Shaping an antibody against a PadR-like regulator

A tryptophan lies on one of two strands joined by a short loop in the target, an archaeal transcriptional regulator of the PadR-like family. The binder, an antibody Fv, is modelled against these strands and the loop.

Target sequence: MSQLPRELKKGLIELSILGILSRGRKYGLEIIKELDSLSNGFLKIKEGTLYPALHRMEARGLIESEWEIVESGIPRKYYKLTDEGIKKYEEGKKIWKVMVESMNNILGENDE

Starting antibody: VH: EVKLQESGPSLVKPSQTLSLTCSVTGDSSKVKLLSWIRQFPGNRLEYMGFVYYTGSTKYNPSLKSRISITRDTSKNQYYLDLNSVTTEDTAVYYCANNGPEYWGQGTTVTVSS VL: DIELTQSPATLSVTPGNSVSISCRASQSVLQEDGAYYLFWYQQKSHESPRLLIKYGDELNSGIPSRFSGSGSGTDFTLSINSVETEDLAVYFCQQISPNNKTFGGGTKLEIK

Computed backbone of the complex, before any changes:
Amino acid sequence: MSQLPRELKKGLIELSILGILSRGRKYGLEIIKELDSLSNGFLKIKEGTLYPALHRMEARGLIESEWEIVESGIPRKYYKLTDEGIKKYEEGKKIWKVMVESMNNILGENDE
Amino acid sequence: EVKLQESGPSLVKPSQTLSLTCSVTGDSSKVKLLSWIRQFPGNRLEYMGFVYYTGSTKYNPSLKSRISITRDTSKNQYYLDLNSVTTEDTAVYYCANNGPEYWGQGTTVTVSS
Amino acid sequence: DIELTQSPATLSVTPGNSVSISCRASQSVLQEDGAYYLFWYQQKSHESPRLLIKYGDELNSGIPSRFSGSGSGTDFTLSINSVETEDLAVYFCQQISPNNKTFGGGTKLEIK
Repeated sequence: MSQLPRELKKGLIELSILGILSRGRKYGLEIIKELDSLSNGFLKIKEGTLYPALHRMEARGLIESEWEIVESGIPRKYYKLTDEGIKKYEEGKKIWKVMVESMNNILGENDE
Repeated sequence: EVKLQESGPSLVKPSQTLSLTCSVTGDSSKVKLLSWIRQFPGNRLEYMGFVYYTGSTKYNPSLKSRISITRDTSKNQYYLDLNSVTTEDTAVYYCANNGPEYWGQGTTVTVSS
Repeated sequence: DIELTQSPATLSVTPGNSVSISCRASQSVLQEDGAYYLFWYQQKSHESPRLLIKYGDELNSGIPSRFSGSGSGTDFTLSINSVETEDLAVYFCQQISPNNKTFGGGTKLEIK
């Protein structure tokens, strides 16, 4: 896959971030690393893409941030799901399952 | 709540070691990083260094050869030692918790013969 | 090392008017976690500094909403909308990085 359409990538990124944060709080580099690792490079993104997405999600009340001072002496900013973020994730996951099943049927990609 | 109070001599002679204490009261378990910061005449602030709760320290490179930050966890006290002081070390000295989130009141130290 | 240049050094204002204070960094204060590690402090006469703004634009708890922060990369601004007489103070920006933590030179706000 040489390039993912921007509109499709943007929608996948939000649900992917919700999925990553469902497993516990993360800071930005962890989110980037996990997106890359879990998608085998398909969702490799940079800070310039991640931070605006996190800002929009925080403004919509889906995530919140908290601060913890780490050994390097920086007050590292972590993100975690809010209750509304958890709801949005669970809804998004259900929709994704339907989308995958539907597209597999249409495309003839069914396997057991 | 965490409260920070600096103490030590107000006057130190050149070439001596400046030794200050930061006493922590209240919920001292919330102190993960204790920093020292100084403010020179004319308002300029300089970050000096910190000790992390694991015992790890990190110092401003400009002070590295002269500074030591230590602690006594049984007394909830943190210490600043600055060796070989000159009149240029005259400042108000602060301790601060978890980065500069909470600052002590500060203590004025004059280096003069 | 990241140097911070504040301007102006001194500002005079009539109560009720608004002011802006600039902080320029010699290099970006964006960290790998996607946040700008730029902080603003207020120091009234004979007091220790008080934290106003975190991460460039986040109002600290208990700080009046007439204070706000903005900016990105290397250029940051502290704004005080409708200045009050109690805002007489020196204002500092600070960057925090793993290598060092540096402060701007300060801006003295005088009330006419």

Positions are numbered sequentially along each chain. Every structure here is computed, as is every verdict on whether a mutation strengthens, weakens or maintains binding. Each mutant is built on and compared with the baseline, the best design so far.

What comes of S to Y at heavy-chain position 56, where the serine packs against the target's loop residue E71 and hydrogen-bonds to it?

Prediction: The mutant scores below the baseline and is dropped. It has no reliable pose, so contacts cannot explain the loss.

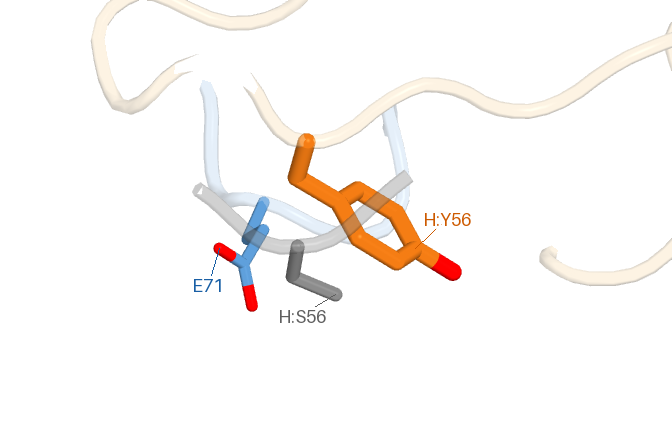
S to Y at heavy-chain position 56 beside E71, with the old side chain gray, the new one orange and target residues blue. Here and below, any dashes link polar atoms that lie close in one sampled model; only those that persist from model to model count as bonds in the text.

Heavy-chain F50 rests on the target's S72 and G73, and light-chain I96 on its I74 and P75. What if F to Q at position 50 joins I to L at position 96?

Prediction: The pair is far inferior by the score, and its placement is uncertain. A polar amide or a differently branched side chain may fit these surfaces poorly, but neither is tested alone.

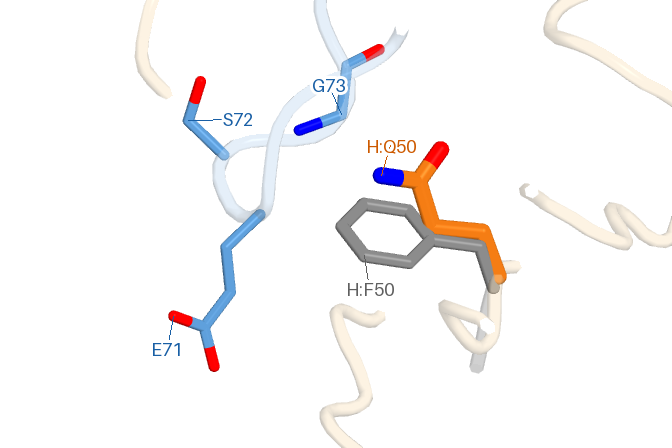
F to Q at heavy-chain position 50, overlaid on the baseline pose, with target E71, S72 and G73.

Light-chain S97 only grazes the target's I74. What does S to F at position 97 do?

Prediction: Predicted affinity is much lower, and no convincing complex emerges. The ring may crowd the antibody's own loop, though no contacts show this.

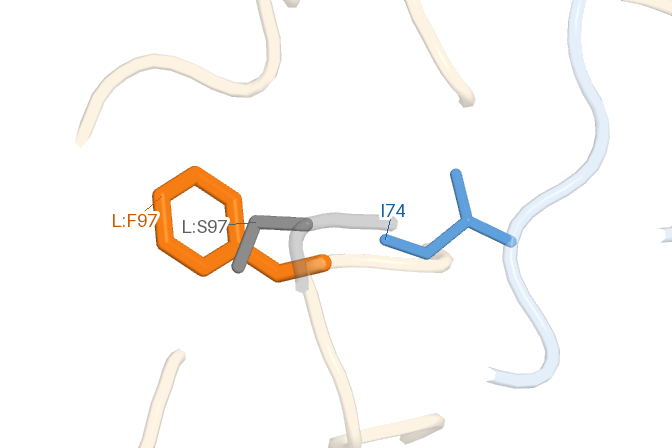
S to F at light-chain position 97, with target I74.

How about Y to Q at heavy-chain position 52 with Y to S at light-chain position 37? The first tyrosine covers target I69, V70 and E71 and hydrogen-bonds to the I69 backbone. The second packs on target P75 and bonds to the backbones of P75 and K77.

Prediction: This mutant falls far below the baseline in score and lacks a dependable pose. Losing two broad rings probably costs packing, in unknown shares.

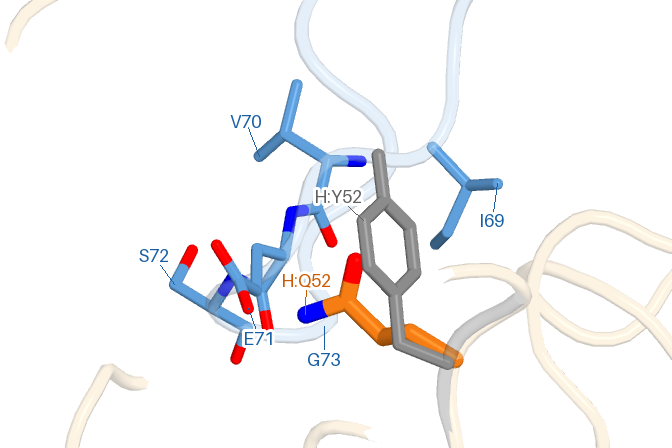
Y to Q at heavy-chain position 52, overlaid on the baseline pose, with target I69 through G73.

What follows from Y to F at position 37 and S to N at position 97, both in the light chain? The tyrosine holds the target backbone at P75 and K77, while the serine brushes I74.

Prediction: The mutant scores above the baseline and replaces it. Light-chain F37 gives up the hydrogen bonds and packs on target W67, I74 and P75, while N97 still only brushes I74. Light-chain A35 and Y55 also reach W67, and light-chain D33 shifts from target Y27 and G28 to Y51. A nonpolar cluster around the tryptophan may explain the gain, though neither mutation can claim it alone.

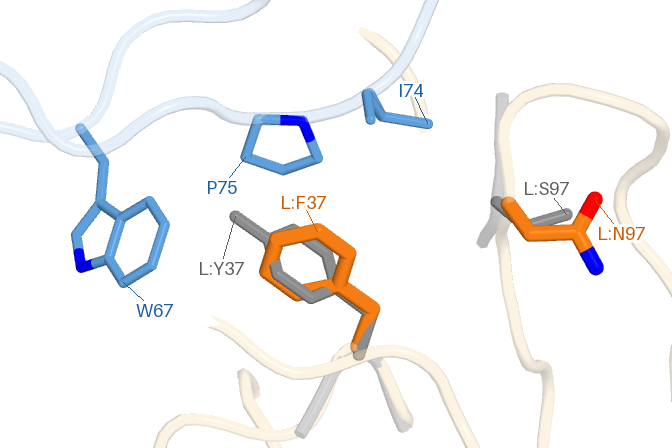
Y to F at light-chain position 37 and S to N at position 97, with the earlier binder overlaid on the mutant's pose and target W67, I74 and P75.

Heavy-chain Y52 bonds to the target's I69 backbone and packs on V70 and E71, and light-chain Y55 now lies against W67 and P75. What of Y to M at position 52 with Y to F at position 55?

Prediction: The combination is predicted to be very harmful, and the pose becomes unreliable. Methionine offers neither ring nor hydroxyl, making it the more drastic change, but the two effects are not separated.

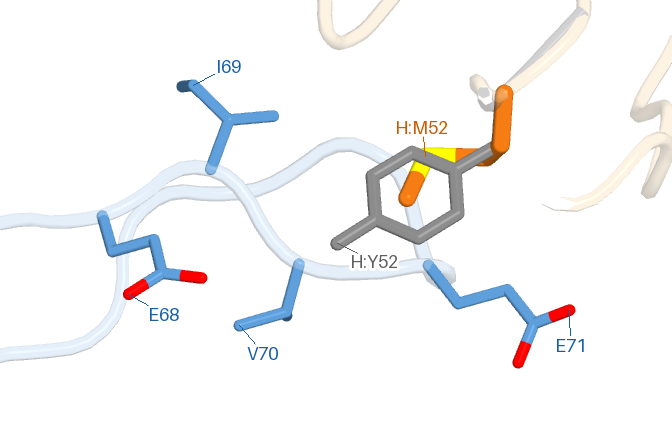
Y to M at heavy-chain position 52, overlaid on the baseline pose, with target E68 through E71.

Light-chain K101 hydrogen-bonds to the backbone of target G73. How does K to R at position 101 fare?

Prediction: Predicted affinity is higher, and this becomes the baseline. Arginine makes the same bond, so the contacts leave the gain unexplained. Its flat, donor-rich tip may meet the backbone carbonyl at a better angle.

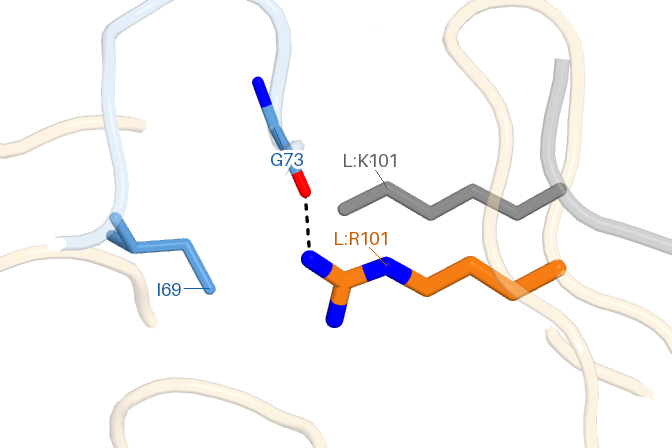
K to R at light-chain position 101, with target I69 and G73.

What happens with G to L at heavy-chain position 99, which skims target I69, and L to I at light-chain position 30, which packs on target I74?

Prediction: The mutant is superior by the score, and both mutations are carried forward. Heavy-chain L99 lightly touches I69 and P75, light-chain I30 has no lasting target contact, and heavy-chain K58 gains a hydrogen bond to the target's S72 backbone. The benefit may be indirect, through the way the antibody's loops settle.

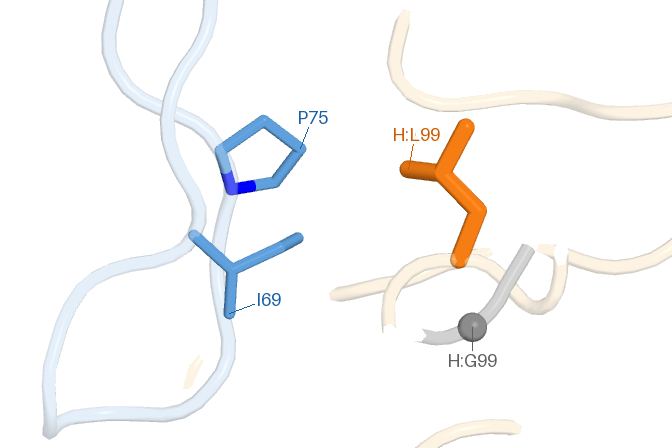
G to L at heavy-chain position 99, with target I69 and P75.

What about Y to R at heavy-chain position 52, which spans target I69 to E71, with N to D at light-chain position 97, at the edge of target I74?

Prediction: Predicted affinity drops, and the baseline stays. The arginine bonds to the backbones of I69 and V70 but no longer packs on I69, and heavy-chain T54 loses its bond to E71. The aspartate remains peripheral. An extra hydrogen bond may not make up for the ring, although the aspartate could also contribute.

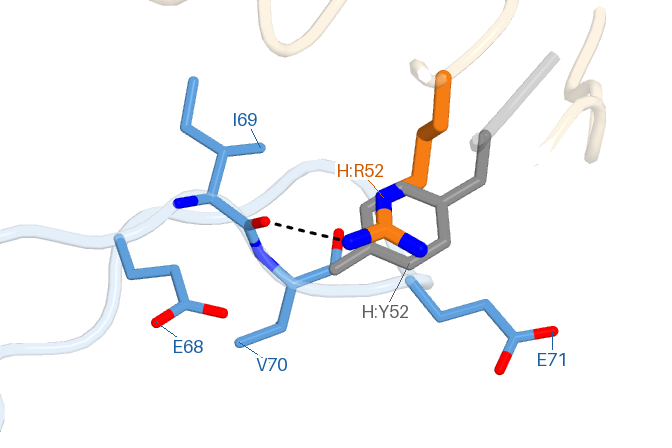
Y to R at heavy-chain position 52, with target E68 through E71.

Heavy-chain S56 bonds to target E71, and heavy-chain L99 grazes I69 and P75. What is the effect of S to F at position 56 with L to F at position 99?

Prediction: The score is about level, so the baseline is kept. Heavy-chain F99 packs on I69 and P75 and F56 on E71, but the serine's bond and the one from heavy-chain K58 to target S72 disappear. Gains and losses may cancel. A ring can evidently fit at position 56, so size alone does not explain the earlier tyrosine result.

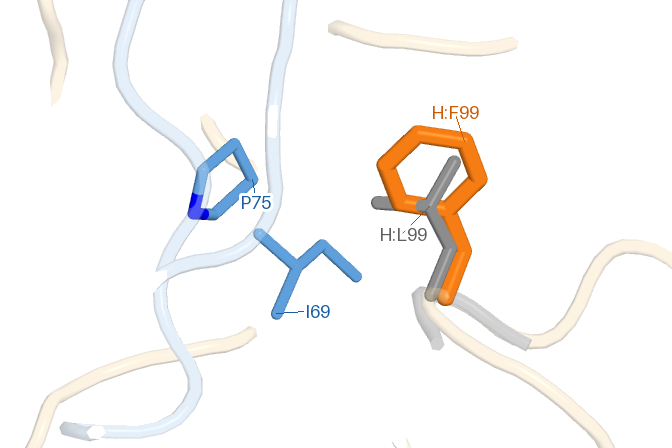
L to F at heavy-chain position 99, with target I69 and P75.

Light-chain F37 sits against target W67 and P75. What does F to L at position 37 bring?

Prediction: It is predicted to be harmful and is set aside. Leucine keeps P75 but loses W67. Light-chain D33 gains a salt bridge to target K77 while losing its bond to H55. The aromatic ring probably spans the tryptophan and proline better.

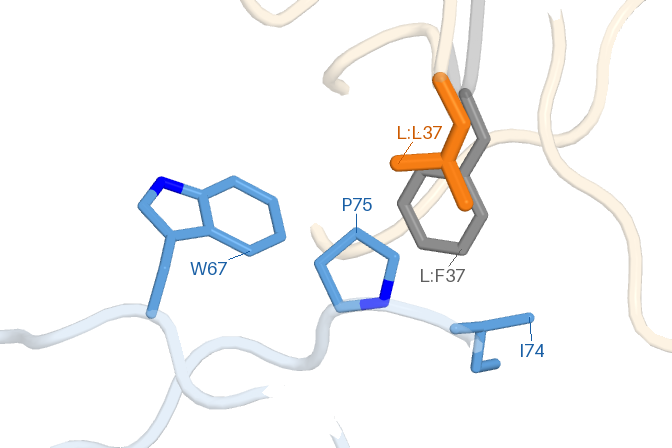
F to L at light-chain position 37, with target W67, I74 and P75.

What results from S to H at heavy-chain position 56, the partner of target E71, with Y to F at light-chain position 55, which lies on W67 and P75?

Prediction: The pair is predicted to be harmless but no better, and is not kept. Histidine packs on E71 without the hydrogen bond, phenylalanine retains both contacts, and heavy-chain K32 gains a salt bridge to target E68. The hydroxyl at position 55 seems dispensable, which casts suspicion on the methionine in the earlier pairing.

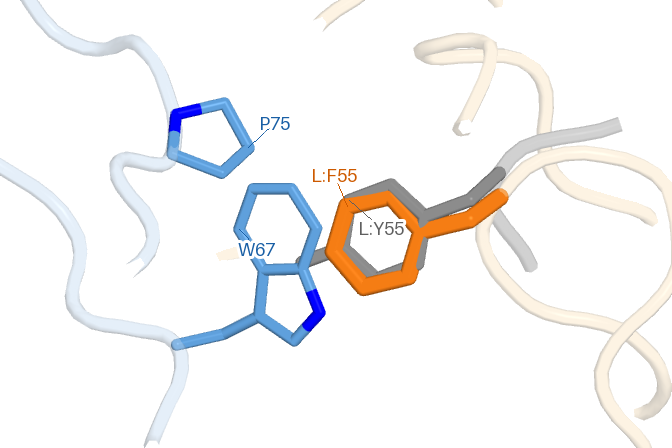
Y to F at light-chain position 55, with target W67 and P75.

Heavy-chain L33 packs on target I69 and G73, and light-chain F37 on W67 and P75. How do L to Y at position 33 and F to M at position 37 compare?

Prediction: The mutant is inferior by the score, and the baseline holds. Both new residues keep those partners, but heavy-chain F50 and K58 lose target S72. Tyrosine may nudge the loop, or flexible methionine may pack less firmly than a ring.

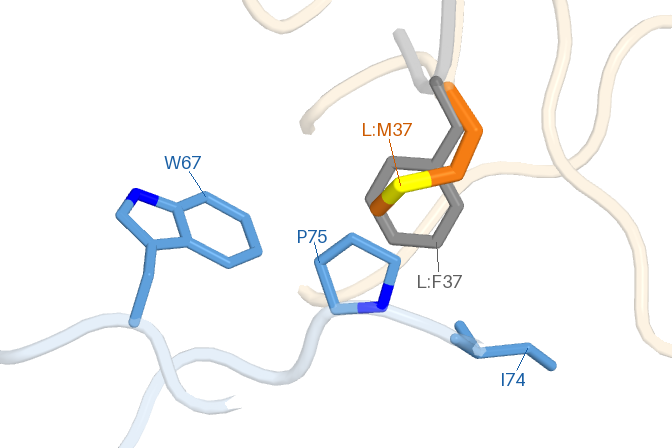
F to M at light-chain position 37, with target W67, I74 and P75.

Light-chain F37 and Y55 both touch target W67 and P75. What about F to K at position 37 with Y to N at position 55?

Prediction: The mutant scores below the baseline and is discarded. Lysine packs on P75 and bonds to its backbone but misses W67, while asparagine touches only W67. Neither bridges the two target rings, which plausibly accounts for the loss.

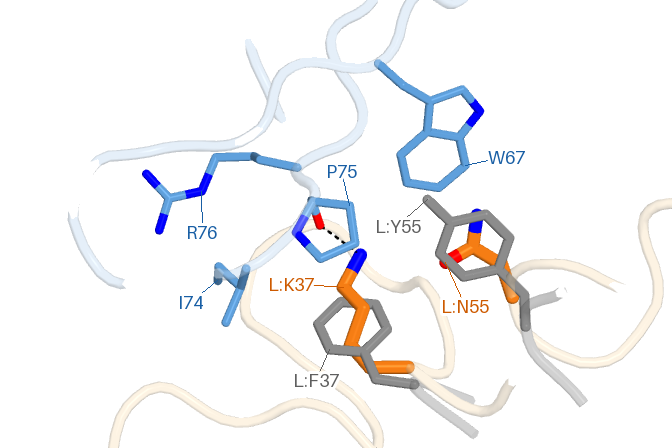
F to K at light-chain position 37 and Y to N at position 55, with target W67, I74, P75 and R76.

Heavy-chain S56 packs on and bonds to the acidic target residue E71. What does S to K at position 56 do?

Prediction: Predicted affinity is essentially unchanged, so the serine stays. Lysine packs on E71 but forms no salt bridge, perhaps because water competes for both charges.

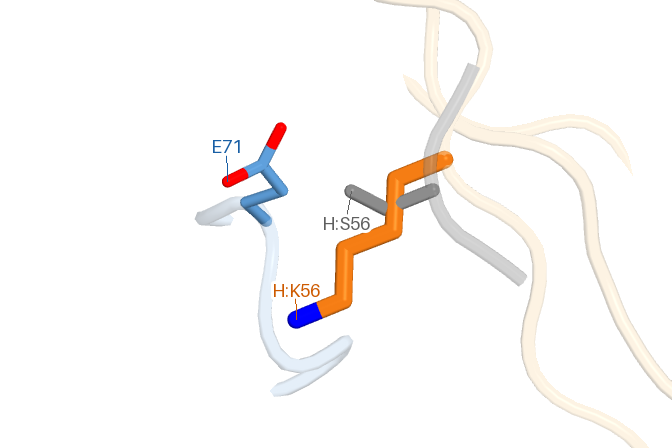
S to K at heavy-chain position 56, with target E71.

And Y to D at light-chain position 55, where the ring meets target W67 and P75?

Prediction: The score falls far below the baseline's. Aspartate touches W67 but loses P75, and light-chain E32 loses both its packing on W67 and its salt bridge to target R76. A short, charged side chain probably suits this nonpolar patch badly.

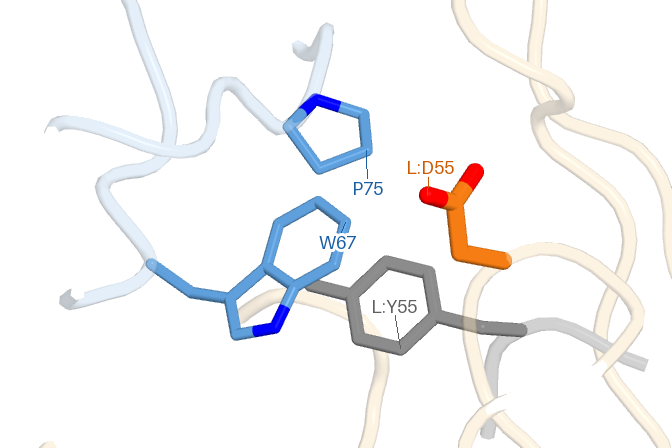
Y to D at light-chain position 55, with target W67 and P75.

The best design scores far above the start and has a confidently predicted interface. It carries G to L at heavy-chain position 99 and, in the light chain, L to I at position 30, Y to F at position 37, S to N at position 97 and K to R at position 101.

Final antibody: VH: EVKLQESGPSLVKPSQTLSLTCSVTGDSSKVKLLSWIRQFPGNRLEYMGFVYYTGSTKYNPSLKSRISITRDTSKNQYYLDLNSVTTEDTAVYYCANNLPEYWGQGTTVTVSS VL: DIELTQSPATLSVTPGNSVSISCRASQSVIQEDGAYFLFWYQQKSHESPRLLIKYGDELNSGIPSRFSGSGSGTDFTLSINSVETEDLAVYFCQQINPNNRTFGGGTKLEIK

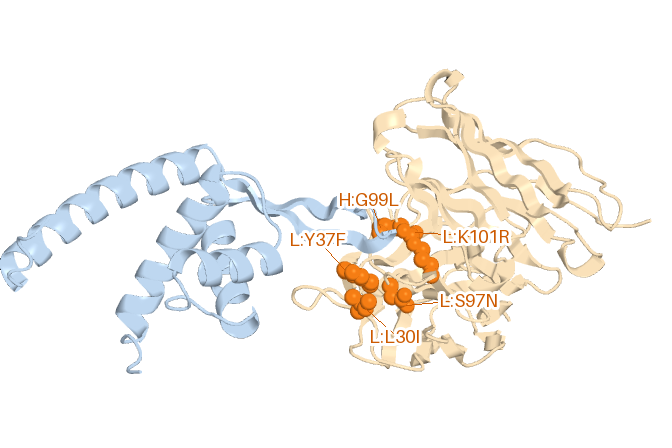
The whole final complex, with the target pale blue, the antibody pale orange and side chains that differ from the start as orange spheres.

The predictions favor aromatic rings against the target's W67 and P75: phenylalanine at light-chain position 37, and tyrosine or probably phenylalanine at position 55. Along target I69 to G73 they favor keeping heavy-chain L33, F50 and Y52, with light-chain I96 on I74, although these were only changed in paired mutations. The target loop's backbone takes hydrogen-bond donors, with arginine preferred to lysine at light-chain position 101 for G73, and heavy-chain K58 reaching S72. Heavy-chain position 56, beside E71, accepts several side chains without an evident gain.

The predictions argue against aliphatic, small polar or charged replacements for the two light-chain rings, especially aspartate at position 55. They also disfavor phenylalanine at light-chain position 97 and, in the starting design, tyrosine at heavy-chain position 56.